A binder for this site on a bacterial Imm-5-like domain-containing protein faced two kinds of chemistry at once. A helical surface of glycine, alanine, leucine and valine offered mostly nonpolar contact, while the glutamates and arginines in and around a neighboring proline-bearing loop placed opposite charges close together.

Target sequence: MRLVIGRWHHGHPGVTGEEGSGTGVGNSWGSAVILPSVADPHLVTVRRGGTLSDADHHLLALWAAHCAEHVLGLFEAVRPEDRRPREAIEGGRAWARGELGMMTTRALGGHAMGAARDLTGAPRFAAYAAAQASCVAHVAAHDLGAAAYAIKAVRASVAPADAEAAGRAECRWQREQLPDEVRALVLVDQRQRNALCWNVFD

Starting nanobody sequence: EVQLVESGGGLVQPGRSLTLSCAASGFTDDDNIMGWYRQAPGKQRELVAAIGFFFTLYADSVKGRFTISRDNAKNSIYLQMNSLRPEDTALYYCAAKTFFTGRIYWGQGTQVTVSS

Predicted starting complex, target first:
């Protein structure tokens, strides 16, 4: 966790993605890379002045958890006894079920980022996907952070010549897992935020 | 109950090959991550190779020399170790992590000694 935290207003962790600053991994990670400067009202809850229902917010969190869980093994193979990324994913699901508070869930995301501190490549991206998934509880727009980092983890886990095909296959798998209620929302959002997400949704 | 049984360790000369085997039983989840880890005296246990649903990973020190493989019908993994070096000397553990519970299981270990 070498990236500047807290640049997103009102106590959100700040984000500067490593790809937003170059080809390296792990030095630019954060919410500011994947969150647009102007919030999309479709990803802002009704309580906060947008159009996203609480039910759809929970579905986005569950989908993000599913995306992160799909690649969790890339982290756990390298750190088999570190449960922090797994706990962040479990926390996001617990929040969506009403069993865990939002602030506790967000803190688990911070712990998952800490688990990747000395890692690079696929295992680091897998832990970051887990962190993003838990942060959906706080800001729904982190859903694509989980999806994008999961795709980056898959791309980094194969030879460079295979990375594009592997990334596209993962993106297709993620889309197949979308709940019908939020499918159109996510597909539009992927097109709109693709550049912020390292173009992994092509 | 979950059991992991390693075999195939031994004493070999530098440059030779060994194959390690690990038979797993008692798992209810077919999407386990399985792998080989090693611990040399006085050192921390390190990843050697792992195999999951869509990936294989190797430690940099063994890439090109070691190959992990999985036989789902026998519920087993193997580590083909070629061009062995003295620094490969370690206790080699099979490990499995279940997808459903996230619990990790370790075998008892099999000793590999590479010496003239």
């Amino acid at each position: 966790m070498r990236l500047v935290i807290g640049r997103w207003h009102h106590g959100h962790p700040g984000v500067t993605g490593e790809e937003g600053s170059g080809t390296g991994v792990g030095n630019s990670w954060g919410s500011a890379v994947i969150l647009p400067s102007v919030a999309d009202p479709h990803l802002v809850t009704v309580r906060r002045g947008g159009t996203l229902s609480d039910a759809d917010h929970h579905l986005l969190a569950l989908w993000a958890a599913h995306c992160a869980e799909h690649v969790l093994g890339l982290f756990e193979a390298v750190r088999p006894e570190d449960r922090r990324p797994r706990e962040a994913i479990e926390g996001g699901r617990a929040w969506a079920r009403g069993e865990l508070g939002m602030m506790t869930t967000r803190a688990l995301g911070g712990h998952a980022m800490g688990a990747a501190r000395d890692l690079t490549g696929a295992p680091r991206f897998a832990a970051y996907a887990a962190a993003q998934a838990s942060c959906v509880a706080h800001v729904a727009a982190h859903d694509l952070g989980a999806a994008a980092y999961a795709i980056k983890a898959v791309r980094a886990s194969v030879a460079p010549a295979d990375a594009e095909a592997a990334g596209r296959a993962e993106c297709r798998w993620q889309r197949e897992q979308l709940p019908d209620e939020v499918r159109a929302l996510v597909l539009v959002d992927q097109r709109q935020r693709n550049a912020l997400c390292w173009n992994v949704f092509d | 109950e979950v059991q992991l049984v390693e075999s195939g360790g031994g004493l070999v000369q530098p440059g030779r090959s060994l194959t390690l085997s690990c038979a797993a039983s008692g798992f209810t989840d077919d999407d386990n991550i399985m792998g080989w880890y090693r611990q040399a005296p006085g050192k921390q246990r390190e990843l050697v190779a792992a195999i999951g649903f869509f990936f294989t990973l190797y430690a940099d020190s063994v890439k090109g020399r070691f190959t992990i493989s999985r036989d789902n019908a026998k519920n087993s993994i193997y580590l083909q170790m070629n061009s062995l070096r003295p620094e490969d000397t370690a206790l080699y553990y099979c490990a499995a992590k279940t997808f459903f519970t996230g619990r990790i299981y370790w075998g008892q270990g099999t000793q590999v000694t590479v010496s003239s």

All structures and effects on binding were computed, and none was tested by experiment. Numbering is sequential along each chain and follows no antibody convention.

At the start, the nanobody's CDR2 loop lay against the nonpolar surface, CDR3 met the charged residues, and framework side chains touched the target's Ala77, Val78 and Pro80. Each variant was made from the running best nanobody and compared with it.

Predicted binding after Phe54→Arg was sharply reduced. In CDR2, Phe54 had rested against the target's Val71, Leu74 and Val154, and with arginine there the nanobody found no reliable pose. In this sequence context, a charged group may have been a poor substitute for a ring lying among nonpolar side chains.

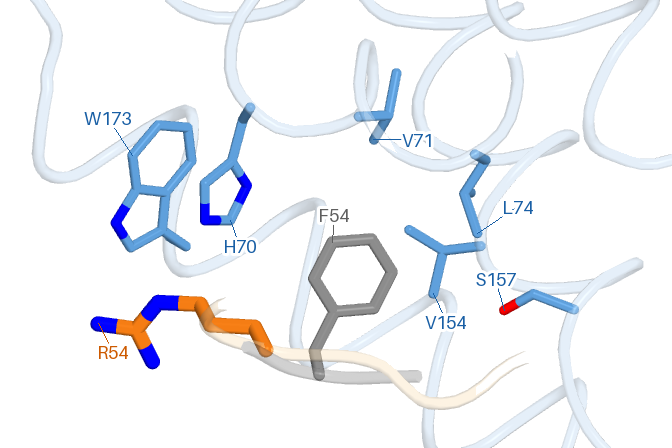
Phe54→Arg, with the old side chain in gray, the new one in orange and target residues, including Val71, Leu74 and Val154, in blue. The close-ups each come from a single predicted structure, whose polar contacts are dashed; some don't hold up in repeat predictions, and the text doesn't count them.

Leu57→Glu + Phe99→His + Gly102→Glu amounted to a large predicted setback. Leu57 in CDR2 had covered the target's Leu74, while in CDR3 Phe99 had leaned on the target's Glu69 and the Gly102 backbone had hydrogen-bonded to its Arg83. The variant could not be placed with confidence. A carboxylate against leucine was one plausible cost, but the three changes could not be separated.

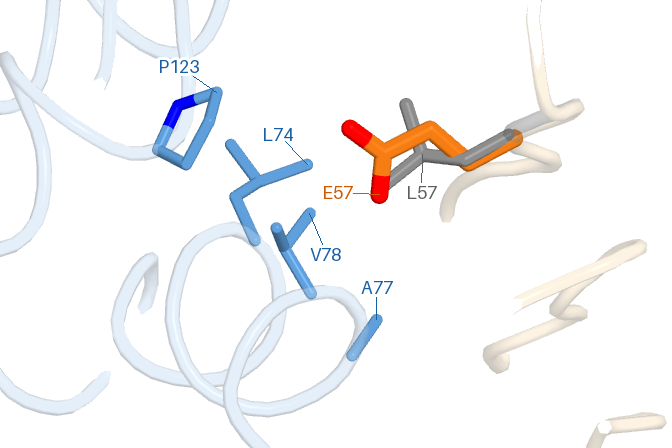
Leu57→Glu, laid onto the earlier pose beside target Leu74, Ala77 and Val78.

Phe54→Leu + Phe55→Tyr, when placed in the running best, shifted modeled binding strongly for the worse. The two CDR2 rings had shared the target's Leu74, with Phe55 also lying over its Gly73, and no dependable pose replaced that arrangement. Leucine offers less surface than phenylalanine, and tyrosine adds a hydroxyl that is costly to bury, so either could have contributed.

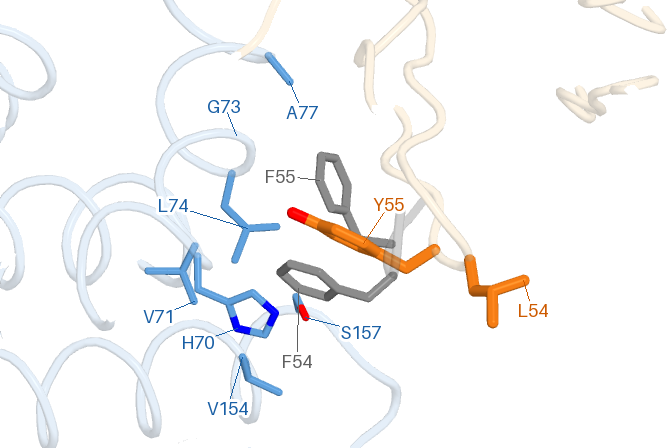
Phe54→Leu + Phe55→Tyr, superimposed on the earlier pose near target Val71, Gly73 and Leu74.

Computed binding after Phe54→His + Ile104→Tyr fell steeply. Phe54 had met the target's Val71, Leu74 and Val154, and Ile104 in CDR3 had sat against its Pro80. Both changes brought polar groups to nonpolar contacts, a possible explanation that the variant's uncertain placement left unconfirmed. The starting design remained the running best.

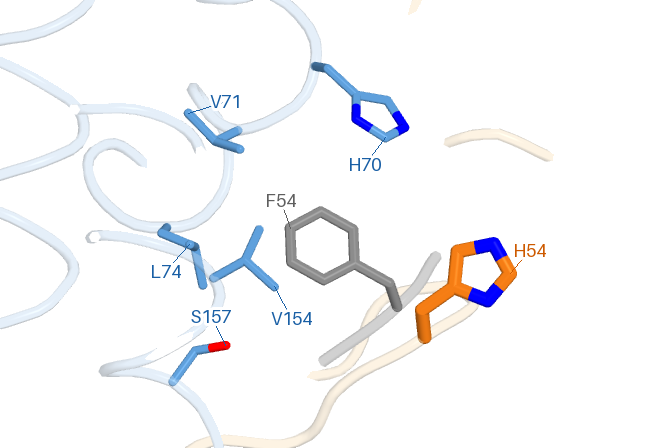
Phe54→His, laid onto the earlier pose among target His70, Val71, Leu74 and Val154.

Arg103→Asp was a large predicted improvement and became the running best. This CDR3 arginine had made no steady contact, and the aspartate only grazed the target's Arg83, so direct contact did not explain the gain. Reversing the charge may have eased the loop's approach to the target's Arg83 and Arg86. In the updated model, the backbones of the nanobody's Thr101 and Phe99 hydrogen-bonded to those arginines, respectively, and its Phe54 lay against the target's His70.

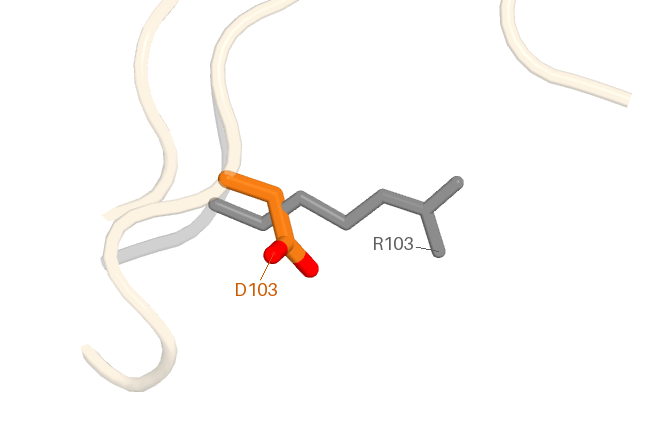
Arg103→Asp, with no target residue near enough to be drawn.

Introducing Phe100→Tyr + Gly102→Tyr into the new running best moved predicted binding far in the unfavorable direction. In CDR3, Phe100 had only brushed the target's Arg86, whereas Gly102 had bonded through its backbone to the target's Arg83. No credible complex emerged. Glycine permits backbone shapes that other residues resist, so its loss may have distorted the loop, although the added hydroxyl at position 100 could also have mattered.

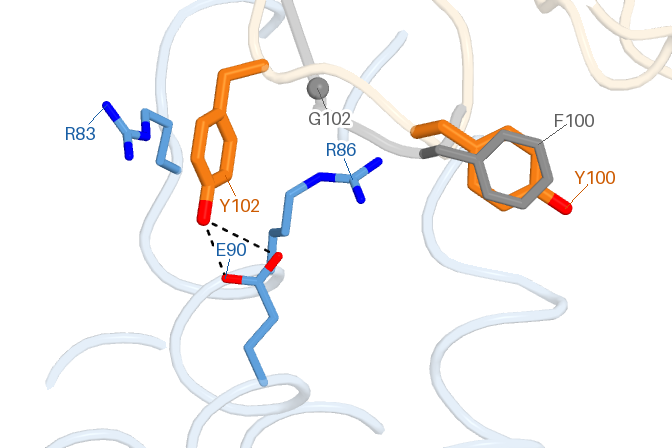
Phe100→Tyr + Gly102→Tyr, with target Arg83, Arg86 and Glu90.

Binding after Phe54→Tyr + Leu57→Val + Phe100→Leu was predicted to be much weaker. Phe54 had contacted the target's His70, Leu57 its Leu74 and Phe100, marginally, its Arg86. The new contacts could not be established. Each change was fairly conservative, but two shrank a hydrophobic side chain, and together they may have loosened the fit.

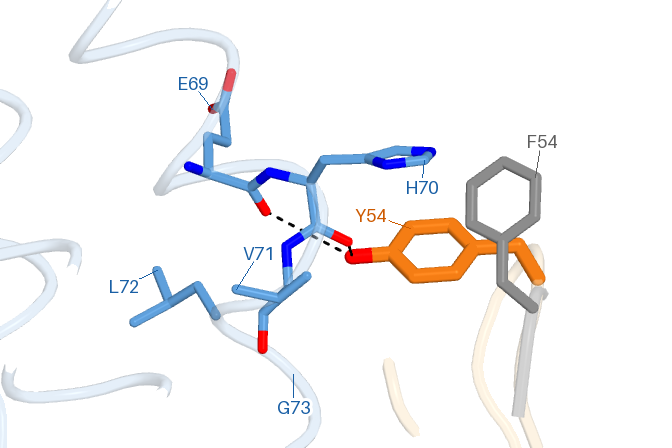
Phe54→Tyr beside the target stretch from Glu69 to Gly73.

For Ala50→Met + Phe55→Tyr + Phe99→Asp, the computed result was a severe setback. Ala50 in CDR2 had lightly touched the target's Ala77, Phe55 had covered its Gly73 and Leu74, and Phe99 had engaged its Glu69 and Arg86. The variant settled into no trustworthy pose. Crowding by methionine, a buried hydroxyl and an aspartate near the target's glutamate were all possible causes.

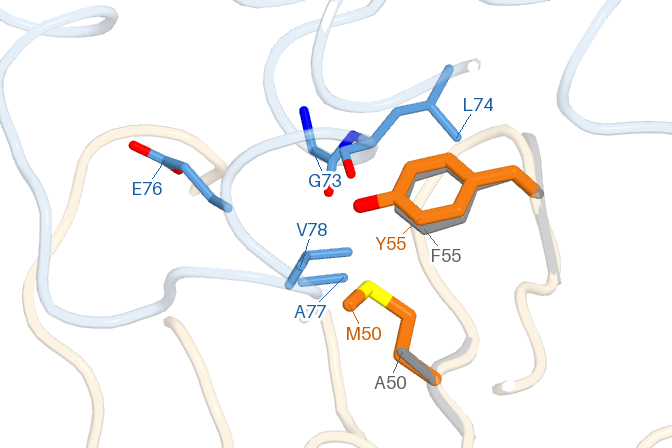
Ala50→Met + Phe55→Tyr, overlaid on the earlier pose with target Gly73, Leu74 and Ala77.

Phe54→Arg + Thr101→Gly, placed in the running best, pushed expected binding sharply down. Phe54 had rested on the target's His70, and the backbone of Thr101 in CDR3 had bonded to its Arg83. Afterward, the binding mode was unresolved. Glycine retains the backbone groups needed for that bond but may have made the loop too flexible, and its share of the loss could not be told from the arginine's.

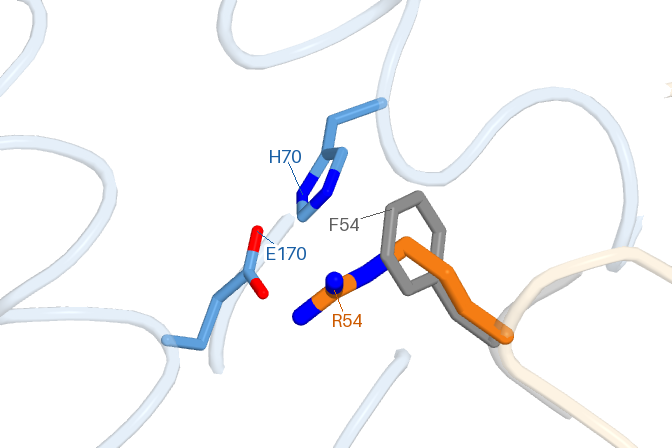
Phe54→Arg, laid onto the earlier pose with target His70 and Glu170.

Modeled binding after Gly102→Tyr alone was greatly reduced. Where the glycine backbone had bonded to the target's Arg83, there was now no well-defined complex. This change was therefore sufficient for a large loss without any change at position 100, probably because the loop needed glycine's small size or conformational freedom.

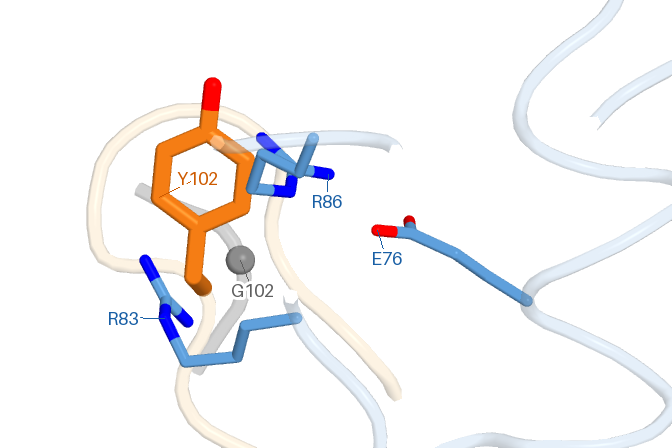
Gly102→Tyr, superimposed on the earlier pose near target Glu76, Arg83 and Arg86.

Thr101→Gly + Gly102→Tyr came out as a major predicted setback. Both original residues had offered backbone hydrogen bonds to the target's Arg83, and the variant had no secure placement. A glycine one position earlier did not make up for the tyrosine, suggesting that the exact shape of this turn mattered.

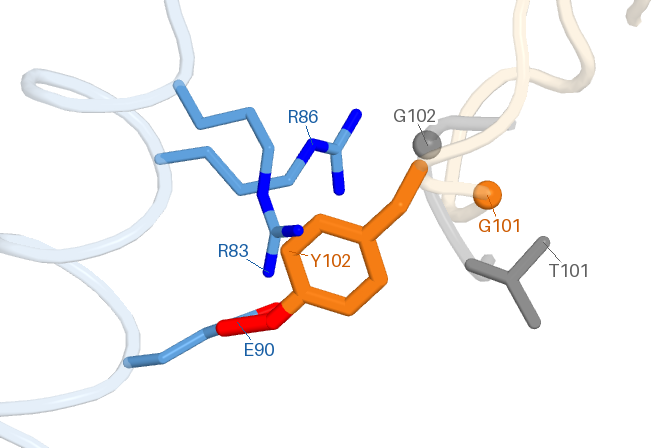
Thr101→Gly + Gly102→Tyr, with target Arg83, Arg86 and Glu90.

Predicted binding after Thr56→Ile was essentially unchanged. Both side chains at this CDR2 position only skimmed the target's Ser157, perhaps too lightly for their polarity to matter. A salt bridge appeared between the nanobody's Arg45 and the target's Glu81 without evident benefit, and the change was not kept.

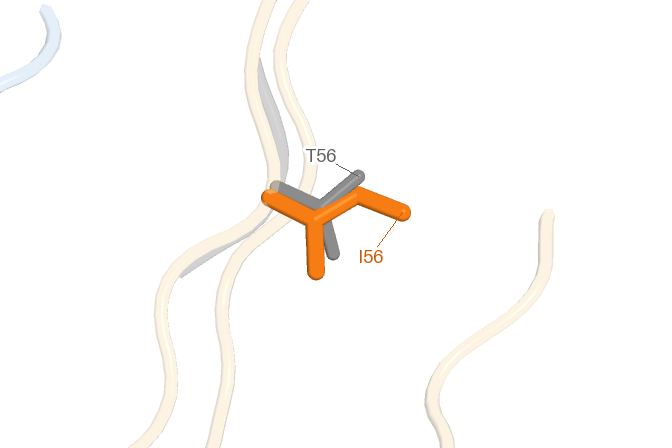
Thr56→Ile, with no target residue within drawing range.

Phe53→Asp + Phe54→Arg + Phe99→Ser, when placed in the running best, shifted predicted binding favorably, and all three were carried forward. Position 53 in CDR2 made no steady contact before or after. Arg54 still lay against the target's His70 and added hydrogen bonds to its side chain and backbone. Ser99 gave up contact with the target's Glu69 but kept the backbone bond to its Arg86, while the nanobody's Leu47 lost contact with the target's Ala77.

Arg54 had appeared in two much poorer variants, so its value seemed to depend on context. The adjacent Asp53 may have balanced its charge or helped orient it, but no single change could be credited.

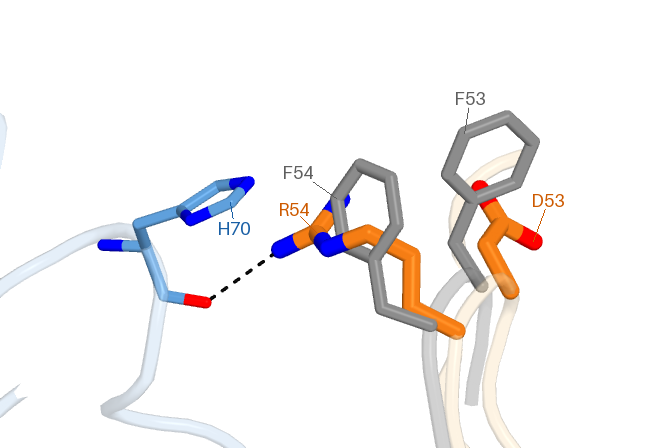
Phe53→Asp + Phe54→Arg, with target His70.

Computed binding after Lys97→Thr + Thr98→Ile + Ile104→Phe dropped greatly. In CDR3, Lys97 had formed a salt bridge with the target's Glu76 and a hydrogen bond to the backbone of its Pro80, and Thr98 had grazed its Arg86. Neither replacement held a steady contact. Phe104 reached the target's Glu76 as well as Pro80, but the nanobody's Trp106 lost its hydrogen bond to the target's Glu81. The lost polar bonds probably outweighed both the added packing and any relief from removing a positive charge near the target's arginines.

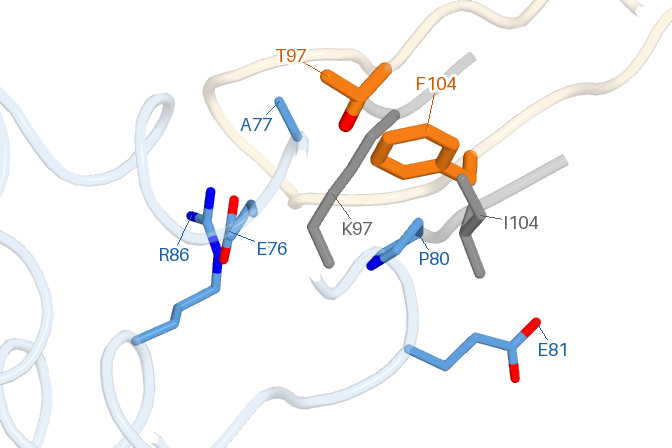
Lys97→Thr + Ile104→Phe, with target Glu76, Pro80, Glu81 and Arg86.

Thr56→Ile + Ile104→Val was a predicted improvement and became the running best. Ile56 just reached the target's Ser157, where threonine had by then held no steady contact, and Val104 stayed against the target's Pro80. The earlier neutral result for Thr56→Ile hinted at a role for the smaller valine, but it came from a different background, and these contacts did not explain the gain.

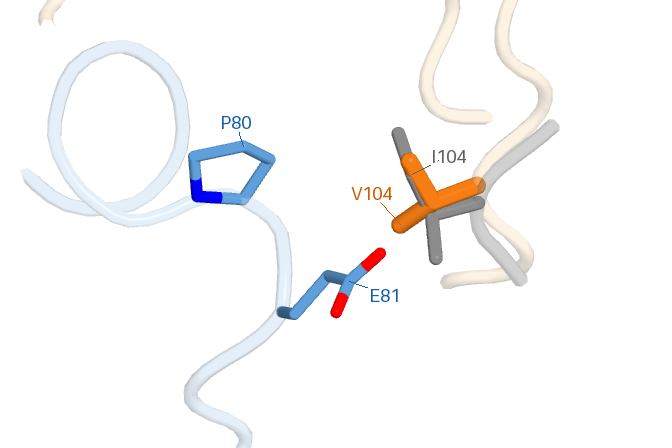
Ile104→Val, with target Pro80 and Glu81.

The best design overall carried Phe53→Asp + Phe54→Arg + Thr56→Ile + Phe99→Ser + Arg103→Asp + Ile104→Val. It was predicted to bind far better than the start, with a confidently modeled interface.

Final sequence: EVQLVESGGGLVQPGRSLTLSCAASGFTDDDNIMGWYRQAPGKQRELVAAIGDRFILYADSVKGRFTISRDNAKNSIYLQMNSLRPEDTALYYCAAKTSFTGDVYWGQGTQVTVSS

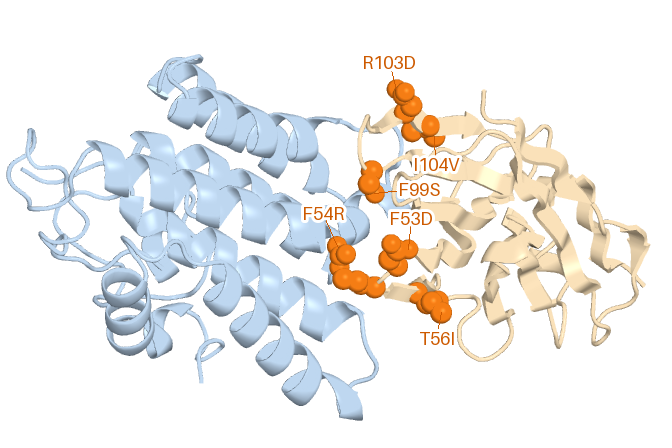
The whole final complex, with the target in pale blue, the nanobody in pale orange and side chains that differ from the start as orange spheres.

The predictions favored a binder that covered the target's Gly73, Leu74, Ala77 and Val78 with nonpolar side chains, here Ile33, Leu47, Phe55 and Leu57. They also favored aromatic and compact aliphatic residues around the target's Pro80, supplied by Tyr37, Val104 and Trp106, with the two aromatics adding hydrogen bonds. Polar anchors completed the interface: Lys97 paired with the target's Glu76, and Arg54, in the company of Asp53 and Ser99, bonded to its His70.

Toward the target's Arg83 and Arg86, the favored CDR3 presented its backbone at positions 99, 101 and 102, with glycine at 102 and aspartate in place of arginine at 103. The clearest things to avoid in the binder were a bulky residue at 102 and arginine at 54 without accompanying changes. Variants that added polarity at 55 or 57, shortened Leu57, put glycine at 101 or removed Lys97 were also disfavored, although those changes were tried only in combination.